# An antibody against a PqqD family protein

How can an antibody grip a surface where charged and greasy side chains lie side by side? Hydrophobic groups benefit from leaving water, while buried charges need partners to replace it. The target posing this problem is a PqqD family protein from Microbacterium, possibly a single domain of it.

Target sequence: MSIGVAPSVGVEIADDAVYAAALPDGPIIVLRDSAQLIWQEAVGRERDQAIAAIAGLTGEAEGAISGPFHAFVDELVALGLLRED

Starting antibody Fv: VH: DVQLQESGPSLVKPSQTLSLTCSVTGDSISSNLWSWIRKFPGNRLEYMGYVRPKGGTIYNPSLKSRISITRDTSKNQYYLDLNSVTTEDTATYYCANSVREYWGQGTLVTVSA VL: DIVLTQSPATLSVTPGNSVSLSCRASQSTDFFLHWYQQKSHESPRLLIKAATTRVSGIPSRFSGSGSGTDFTLSINSVETEDFGMYFCQQAFTGARTFGGGTKLEIK

Computed backbone of the complex, before any changes:
């Protein structure tokens, strides 16, 4: 199952942040630092693939990444910003 | 109109397993996150964990060795098992969905010899 | 884990006046901060999700603000049905920690 941007969500990716909003009336959220990294590596990948990619980029162990990764993505799906096929 | 209702024993002895059921109507437990939360005497809330649509779970690290959340999609129910309880596990237990928009009414579980 | 500190612990207010409730996190929760109301003998009720988004059906006198570590729930013109406990919850980590609560009571 790969992670994607949810329907009717606008996204703009800048150098230092991801900006996302559920259109037309959702607030603009701003994801920086680790939140930005998780979003950018997660979209278009399955969860295990995203965790492995983040581990490669940061040098951190997958075991240390997986819990926080899952919790973060689960909340974004619950808020209607991401979806999983 | 999603409705959740907790059921199970109101009294459990120390060292035993506390087992609760949440029955859900108005939504499928295969779609959304389904959580357990408890409220201790003194109004302190603790998030216990949740089950994802595909069956994976995330638990509060403070409970990881003792907690199990499972589900039965054919009955549209999900369950809490909390092992090796002590009197400190006395609390009102709630089930809740997604971002905790819909909650059950809560069930008081007392752990006492 | 992230600790949420709510202040004040108790807030006494005359109906019609406005109040602000504070929630401070020991580490950034970004915008993953939710606010709940719980009245006696009731289940918690979600008021604000994602720091600022009022849940459908919640009166417009409730509003949320803040991000990162400092969050505020504001209630303009408190009504008698608003008295009770208010909790913040971070959903940035798997612990999904609640604050200790603020009791809003009639002065």
């Amino acid at each position: 199952m790969s992670i994607g941007v949810a329907p009717s969500v606008g996204v703009e990716i800048a150098d230092d942040a991801v900006y996302a909003a559920a259109l037309p009336d959702g607030p603009i959220i701003v994801l920086r630092d680790s939140a930005q990294l998780i979003w950018q590596e997660a979209v278009g990948r399955e969860r295990d693939q995203a965790i492995a990619a983040i581990a490669g980029l940061t040098g951190e162990a997958e075991g240390a990444i997986s819990g926080p990764f899952h919790a973060f993505v689960d909340e974004l799906v619950a808020l209607g910003l991401l979806r999983e096929d | 109109d999603v409705q959740l209702q907790e059921s199970g024993p109101s009294l459990v002895k120390p060292s035993q397993t506390l087992s609760l059921t949440c029955s859900v109507t108005g939504d499928s437990i295969s779609s959304n996150l389904w959580s357990w939360i408890r409220k201790f005497p003194g109004n302190r809330l603790e998030y216990m964990g949740y089950v994802r649509p595909k069956g994976g779970t995330i638990y509060n690290p403070s409970l990881k060795s003792r907690i199990s959340i499972t589900r039965d999609t054919s009955k549209n129910q999900y369950y809490l098992d909390l092992n090796s309880v002590t009197t400190e596990d006395t609390a009102t237990y709630y089930c809740a969905n997604s971002v905790r928009e819909y909650w059950g009414q809560g069930t008081l579980v007392t752990v006492s010899a | 884990d992230i600790v949420l500190t709510q202040s004040p612990a108790t807030l006494s207010v005359t109906p019609g006046n406005s109040v602000s409730l504070s929630c401070r996190a020991s580490q950034s929760t970004d915008f993953f901060l939710h606010w709940y109301q719980q009245k006696s003998h009731e289940s918690p009720r979600l008021l604000i999700k994602a720091a600022t988004t009022r849940v459908s059906g919640i009166p417009s006198r409730f509003s949320g603000s803040g991000s990162g570590t400092d969050f505020t729930l504001s209630i303009n013109s408190v009504e008698t049905e608003d008295f009770g406990m208010y909790f913040c919850q971070q959903a940035f980590t798997g612990a999904r920690t609640f604050g200790g609560g603020t009791k809003l009571e009639i002065k």

All structures and binding changes here are computed from predicted interfaces, and none is measured. Numbering is sequential along each chain. Antibody residues are marked heavy or light, and all others belong to the target. Each variant is compared with the baseline, the best design so far.

## CDR-L3 and CDR-H2 at the helical face

What does light p.Arg96Phe do in CDR-L3? It ranks worse. The arginine forms a salt bridge with target Glu75 and a hydrogen bond to the Ala71 backbone. Phenylalanine can make neither, which probably explains why the variant has no reliably predicted placement.

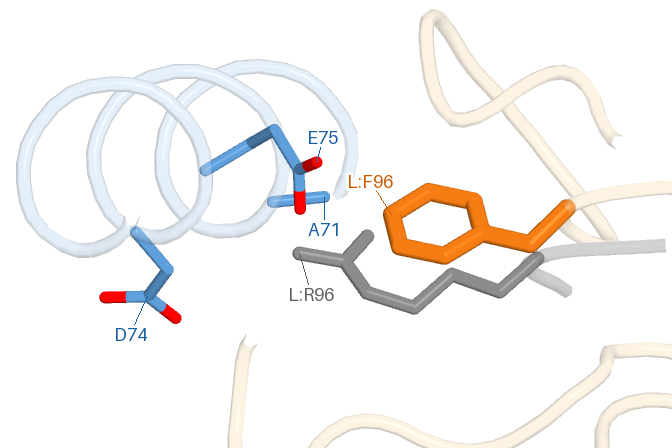
Light p.Arg96Phe by target Ala71, Asp74 and Glu75, with the old side chain gray, the new one orange and target residues blue. Each close-up shows one of several predicted models, with close polar atoms joined by dashes; the text counts only contacts that most of the models share.

How does light p.Thr93Tyr fare in the same loop? It scores below the baseline. Threonine only grazes target Ala71, and with tyrosine the arrangement of the complex becomes uncertain. The large ring may be hard to accommodate.

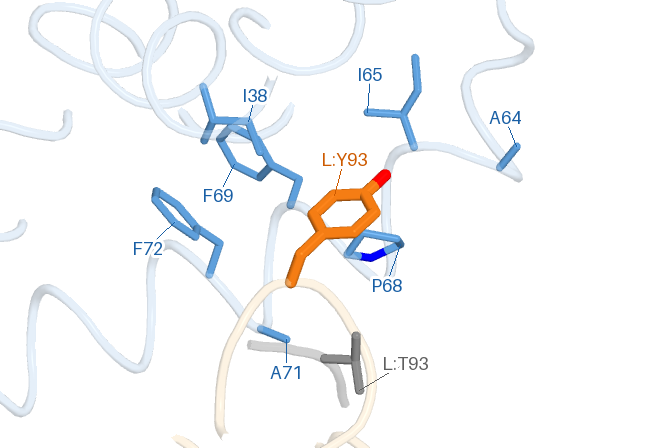
Light p.Thr93Tyr, overlaid on the earlier pose, near target Pro68, Ala71 and Phe72.

What about heavy p.Arg52Leu in CDR-H2? Binding is predicted to weaken. The arginine sits near the like charge of target Arg47, but also rests against Asp74 and forms a salt bridge with it. Leucine leaves the docking unsettled, suggesting that the bridge outweighs the repulsion.

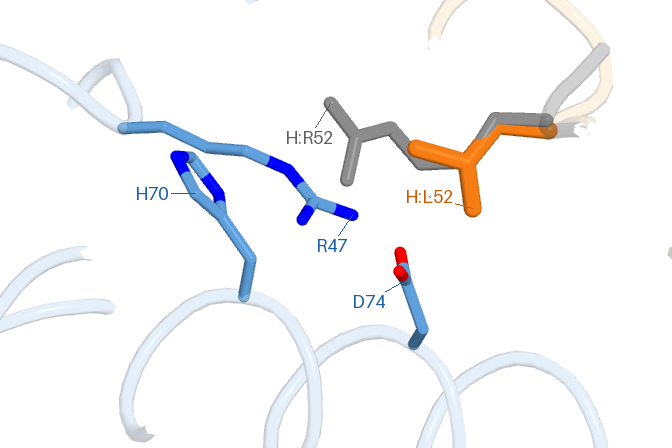
Heavy p.Arg52Leu, overlaid on the earlier pose, with target Arg47, His70 and Asp74.

## The light-chain loops

What happens when light p.Thr53Gln in CDR-L2 joins light p.Gly94Glu in CDR-L3? The pair ranks better and enters the baseline. Thr53 merely brushes target Pro27, whereas glutamine lies against it. Gly94 skims Ala71, whereas glutamate reaches Gly67. Heavy Val99 loses contact with Leu79. The longer side chains plausibly extend the interface, but neither can be credited alone.

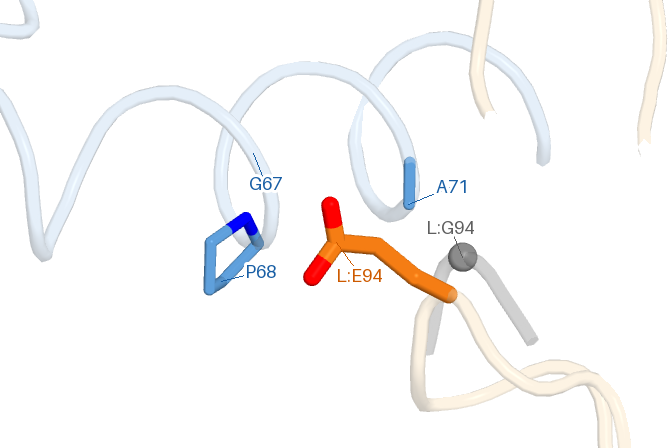
Light p.Gly94Glu beside target Gly67, Pro68 and Ala71.

How does light p.Thr93Met compare? It ranks worse. In place of threonine's faint touch on target Ala71, methionine meets Ser34, Ala35, Ile38, Pro68 and Phe72, while neighbouring light Glu94 loses Gly67. As with tyrosine, extra bulk may disturb the loop, so added contact need not mean a better fit.

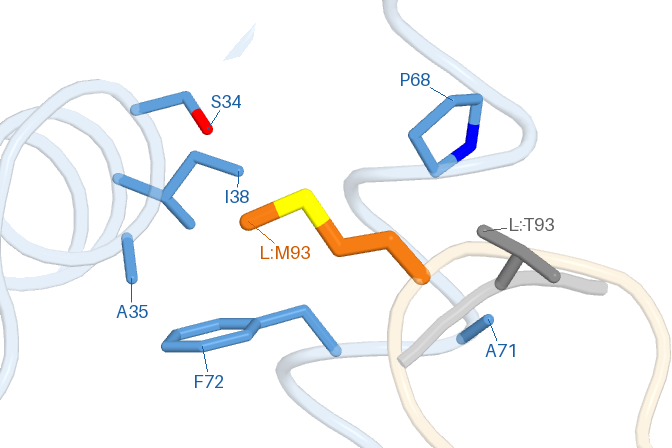
Light p.Thr93Met among target Ser34, Ala35, Ile38, Pro68 and Phe72.

What follows from light p.Phe32Arg in CDR-L1? It scores far below the baseline. Phenylalanine nestles among target Leu31, Phe72, Glu75, Leu76 and Leu79, and with arginine no dependable binding geometry emerges. Despite the nearby glutamate, this mostly hydrophobic patch probably penalizes a buried charge.

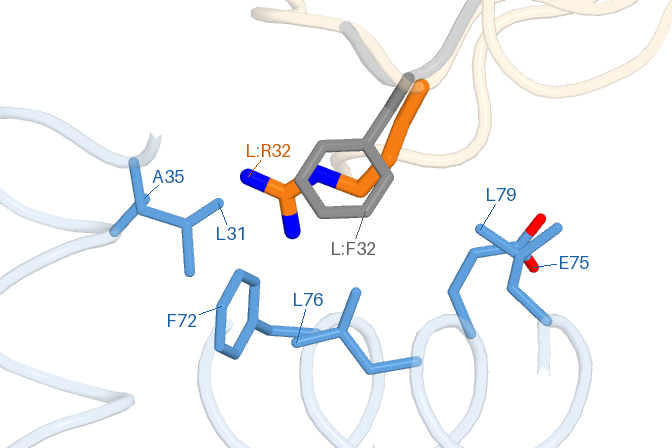
Light p.Phe32Arg with target Leu31, Phe72, Glu75, Leu76 and Leu79.

## Along CDR-H2

Does heavy p.Lys54Leu change anything? It is predicted to weaken binding. Lysine lies against target Met1, which leucine hardly reaches. Lysine's length may matter, though so peripheral a contact explains little.

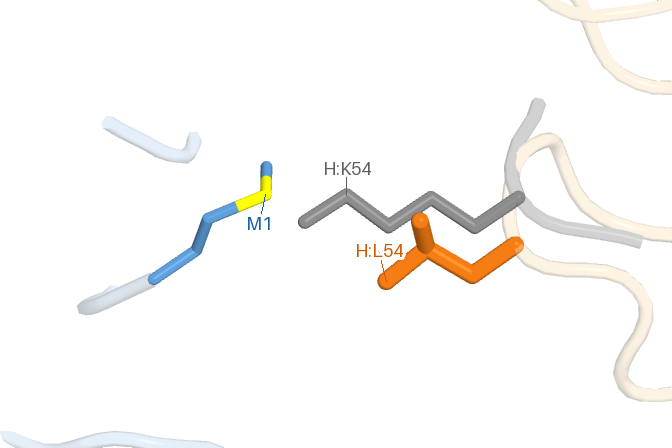
Heavy p.Lys54Leu beside target Met1.

And heavy p.Tyr50Thr? This variant ranks far worse. Tyrosine presses against target Asp74 and hydrogen-bonds to it, while the threonine complex cannot be placed with confidence. Threonine also has a hydroxyl, but is probably too short to deliver it or fill the ring's space.

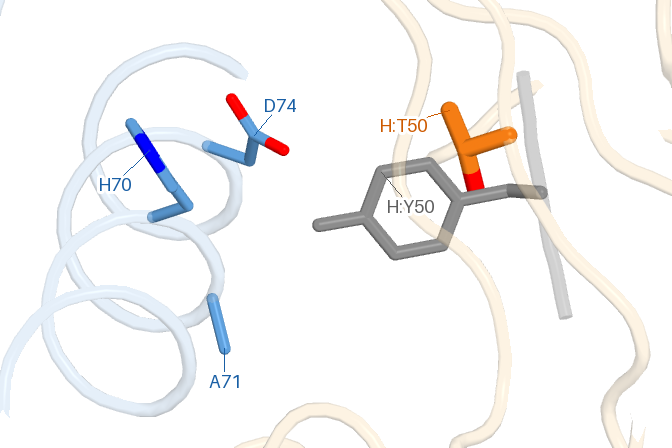
Heavy p.Tyr50Thr near target His70, Ala71 and Asp74.

## CDR-L1 and heavy position 58

What comes of light p.Asp30Glu in CDR-L1? It scores above the baseline and is carried forward. Aspartate only skirts target Val30, Leu31, Arg32 and Ala35. Glutamate hydrogen-bonds to the Arg32 backbone and rests on Ala35. The charge is unchanged, so the reach of one extra methylene is the likely cause.

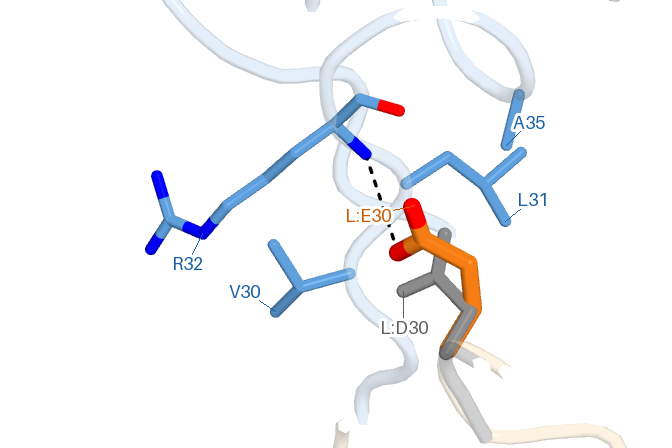
Light p.Asp30Glu with target Val30, Leu31, Arg32 and Ala35.

Where does heavy p.Ile58Val in CDR-H2 rank? It comes out about level, so isoleucine stays. Firm contact with target His70 gives way to glancing ones with Gly67, His70, Ala71 and Asp74. Heavy Arg52 also loses His70, and heavy Val99 loses Ala78. These contacts seem to contribute little.

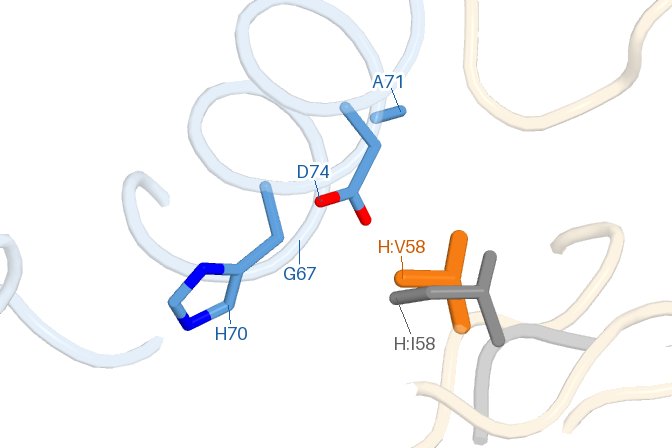
Heavy p.Ile58Val near target Gly67, His70, Ala71 and Asp74.

What does light p.Phe32Leu do? It ranks far better and becomes the baseline. Leucine keeps the ring's contacts with target Phe72, Glu75 and Leu76 but gives up Leu79, while light Arg96 now nestles against Glu75. Unlike arginine, leucine preserves the hydrophobic character, and its smaller size may let the surfaces settle together. The contacts alone do not explain so large a gain.

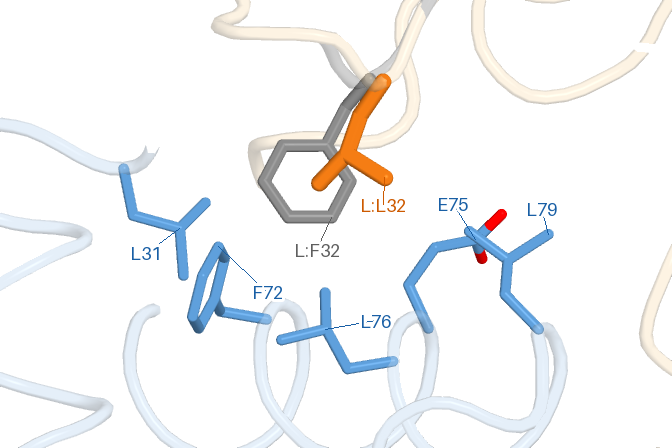
Light p.Phe32Leu with target Phe72, Glu75, Leu76 and Leu79.

How about light p.Phe31Met next door? Predicted binding is essentially unchanged, and phenylalanine stays. The ring covers target Ile29, Leu31 and Leu81, while methionine holds only Ile29. Light Glu30 comes near the like charge of Asp33, and light Arg96 sits less snugly against Glu75. The contacts do not show why these changes cost so little.

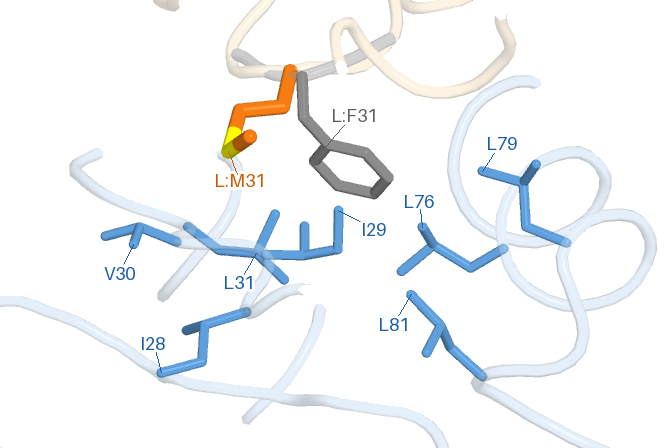
Light p.Phe31Met beside target Ile29, Leu31 and Leu81.

## Around Glu75 and Leu79

What is the effect of heavy p.Arg100Phe in CDR-H3? It scores about the same and is not adopted. Arginine's salt bridge with target Glu75 disappears, phenylalanine finds no lasting partner, and light Arg96 loosens its close fit against Glu75. The lost bridge may be dispensable because light Arg96 and light His34 still serve that carboxylate.

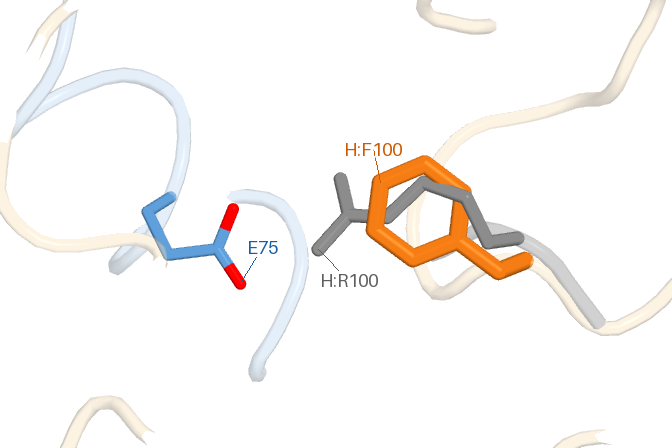
Heavy p.Arg100Phe near target Glu75.

How does light p.Lys49Val, in the framework, fare together with light p.Thr93Val? The combination ranks far worse. Each valine keeps its predecessor's contact, with target Leu79 and, faintly, Ala71 respectively. Elsewhere, heavy Ile58 loses His70, heavy Arg100 loses its bridge to Glu75, and light Glu30 loses its bond to the Arg32 backbone. This suggests a wider shift that cannot be assigned to either replacement.

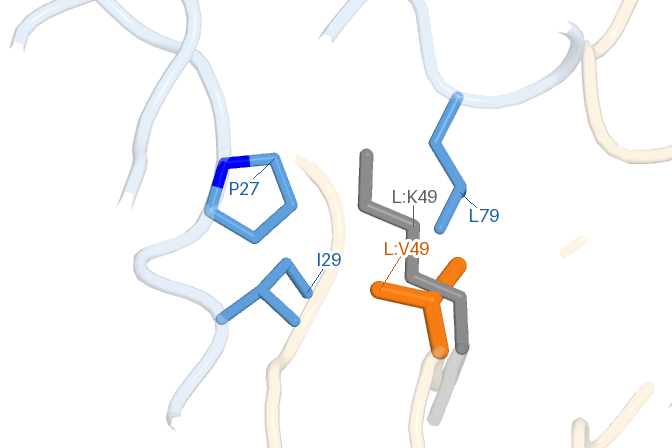
Light p.Lys49Val, with the old binder overlaid on the new pose, near target Pro27, Ile29 and Leu79.

## Around His70 and Asp74

What does heavy p.Arg52Trp bring? It ranks worse. Arginine rests against target His70 and Asp74 and pairs with the latter's charge, whereas tryptophan only grazes Arg47 and Asp74. Light Arg96 also fits less closely against Glu75. As with leucine, the missing salt bridge is the likeliest reason.

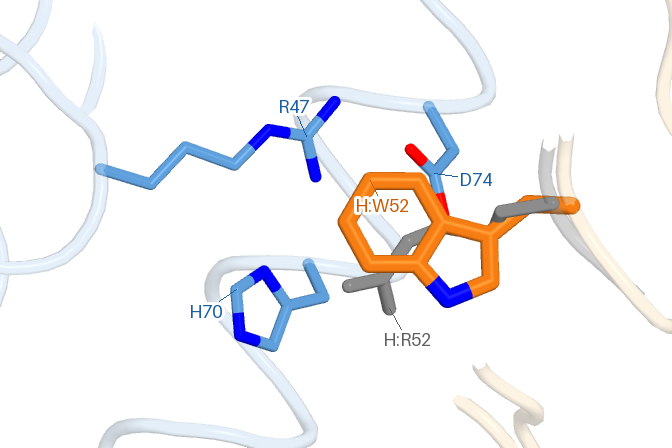
Heavy p.Arg52Trp with target Arg47, His70 and Asp74.

What if heavy p.Ile58Val is combined with light p.Thr29Val in CDR-L1? The ranking hardly moves, and the baseline stands. Heavy Val58 trades firm contact with target His70 for slight touches on His70 and Asp74. Neither side chain at light position 29 steadily engages the target, although light Ala50 gains contact with Leu79. Both replacements appear to be tolerated.

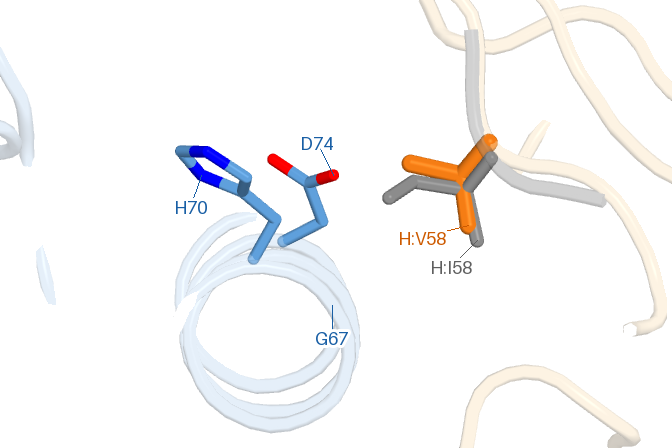
Heavy p.Ile58Val beside target Gly67, His70 and Asp74.

## The whole interface

The best design carries light p.Asp30Glu, p.Phe32Leu, p.Thr53Gln and p.Gly94Glu. It ranks far better than the start, and its interface is confidently predicted.

Final sequence: VH: DVQLQESGPSLVKPSQTLSLTCSVTGDSISSNLWSWIRKFPGNRLEYMGYVRPKGGTIYNPSLKSRISITRDTSKNQYYLDLNSVTTEDTATYYCANSVREYWGQGTLVTVSA VL: DIVLTQSPATLSVTPGNSVSLSCRASQSTEFLLHWYQQKSHESPRLLIKAATQRVSGIPSRFSGSGSGTDFTLSINSVETEDFGMYFCQQAFTEARTFGGGTKLEIK

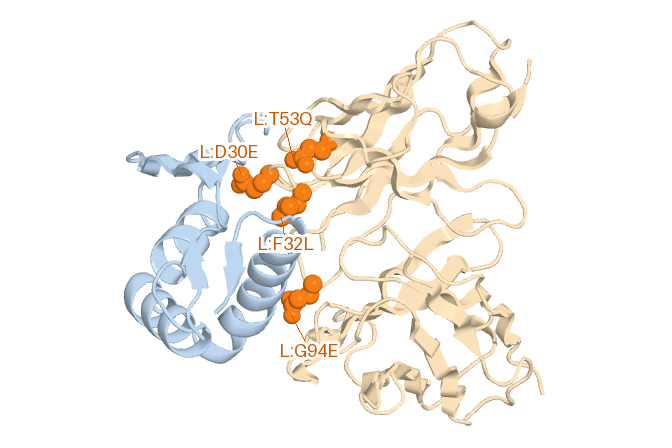
The final complex, with the target pale blue, the binder pale orange and the changed side chains as orange spheres.

The predictions favor polar partners for the target's helical acids. Asp74 wants the long hydrogen-bond donor of heavy Tyr50 and the positive charge of heavy Arg52. Glu75 wants light Arg96, accompanied by light His34, while heavy Arg100 appears optional.

Beside them, the patch around target Phe72 and Leu76 favors a medium-sized hydrophobe, leucine, at light position 32. At the edges, the predictions favor reach: light Glu30 to the Arg32 backbone, light Gln53 and Glu94 as a pair toward Pro27 and Gly67, and heavy Lys54 toward Met1. Heavy position 58 and light position 31 tolerate the alternative hydrophobes tried.

The predictions argue against arginine at light position 32, bulk at light position 93, valines together at light positions 49 and 93, and stripping heavy positions 50 and 52 or light position 96 of their long polar side chains.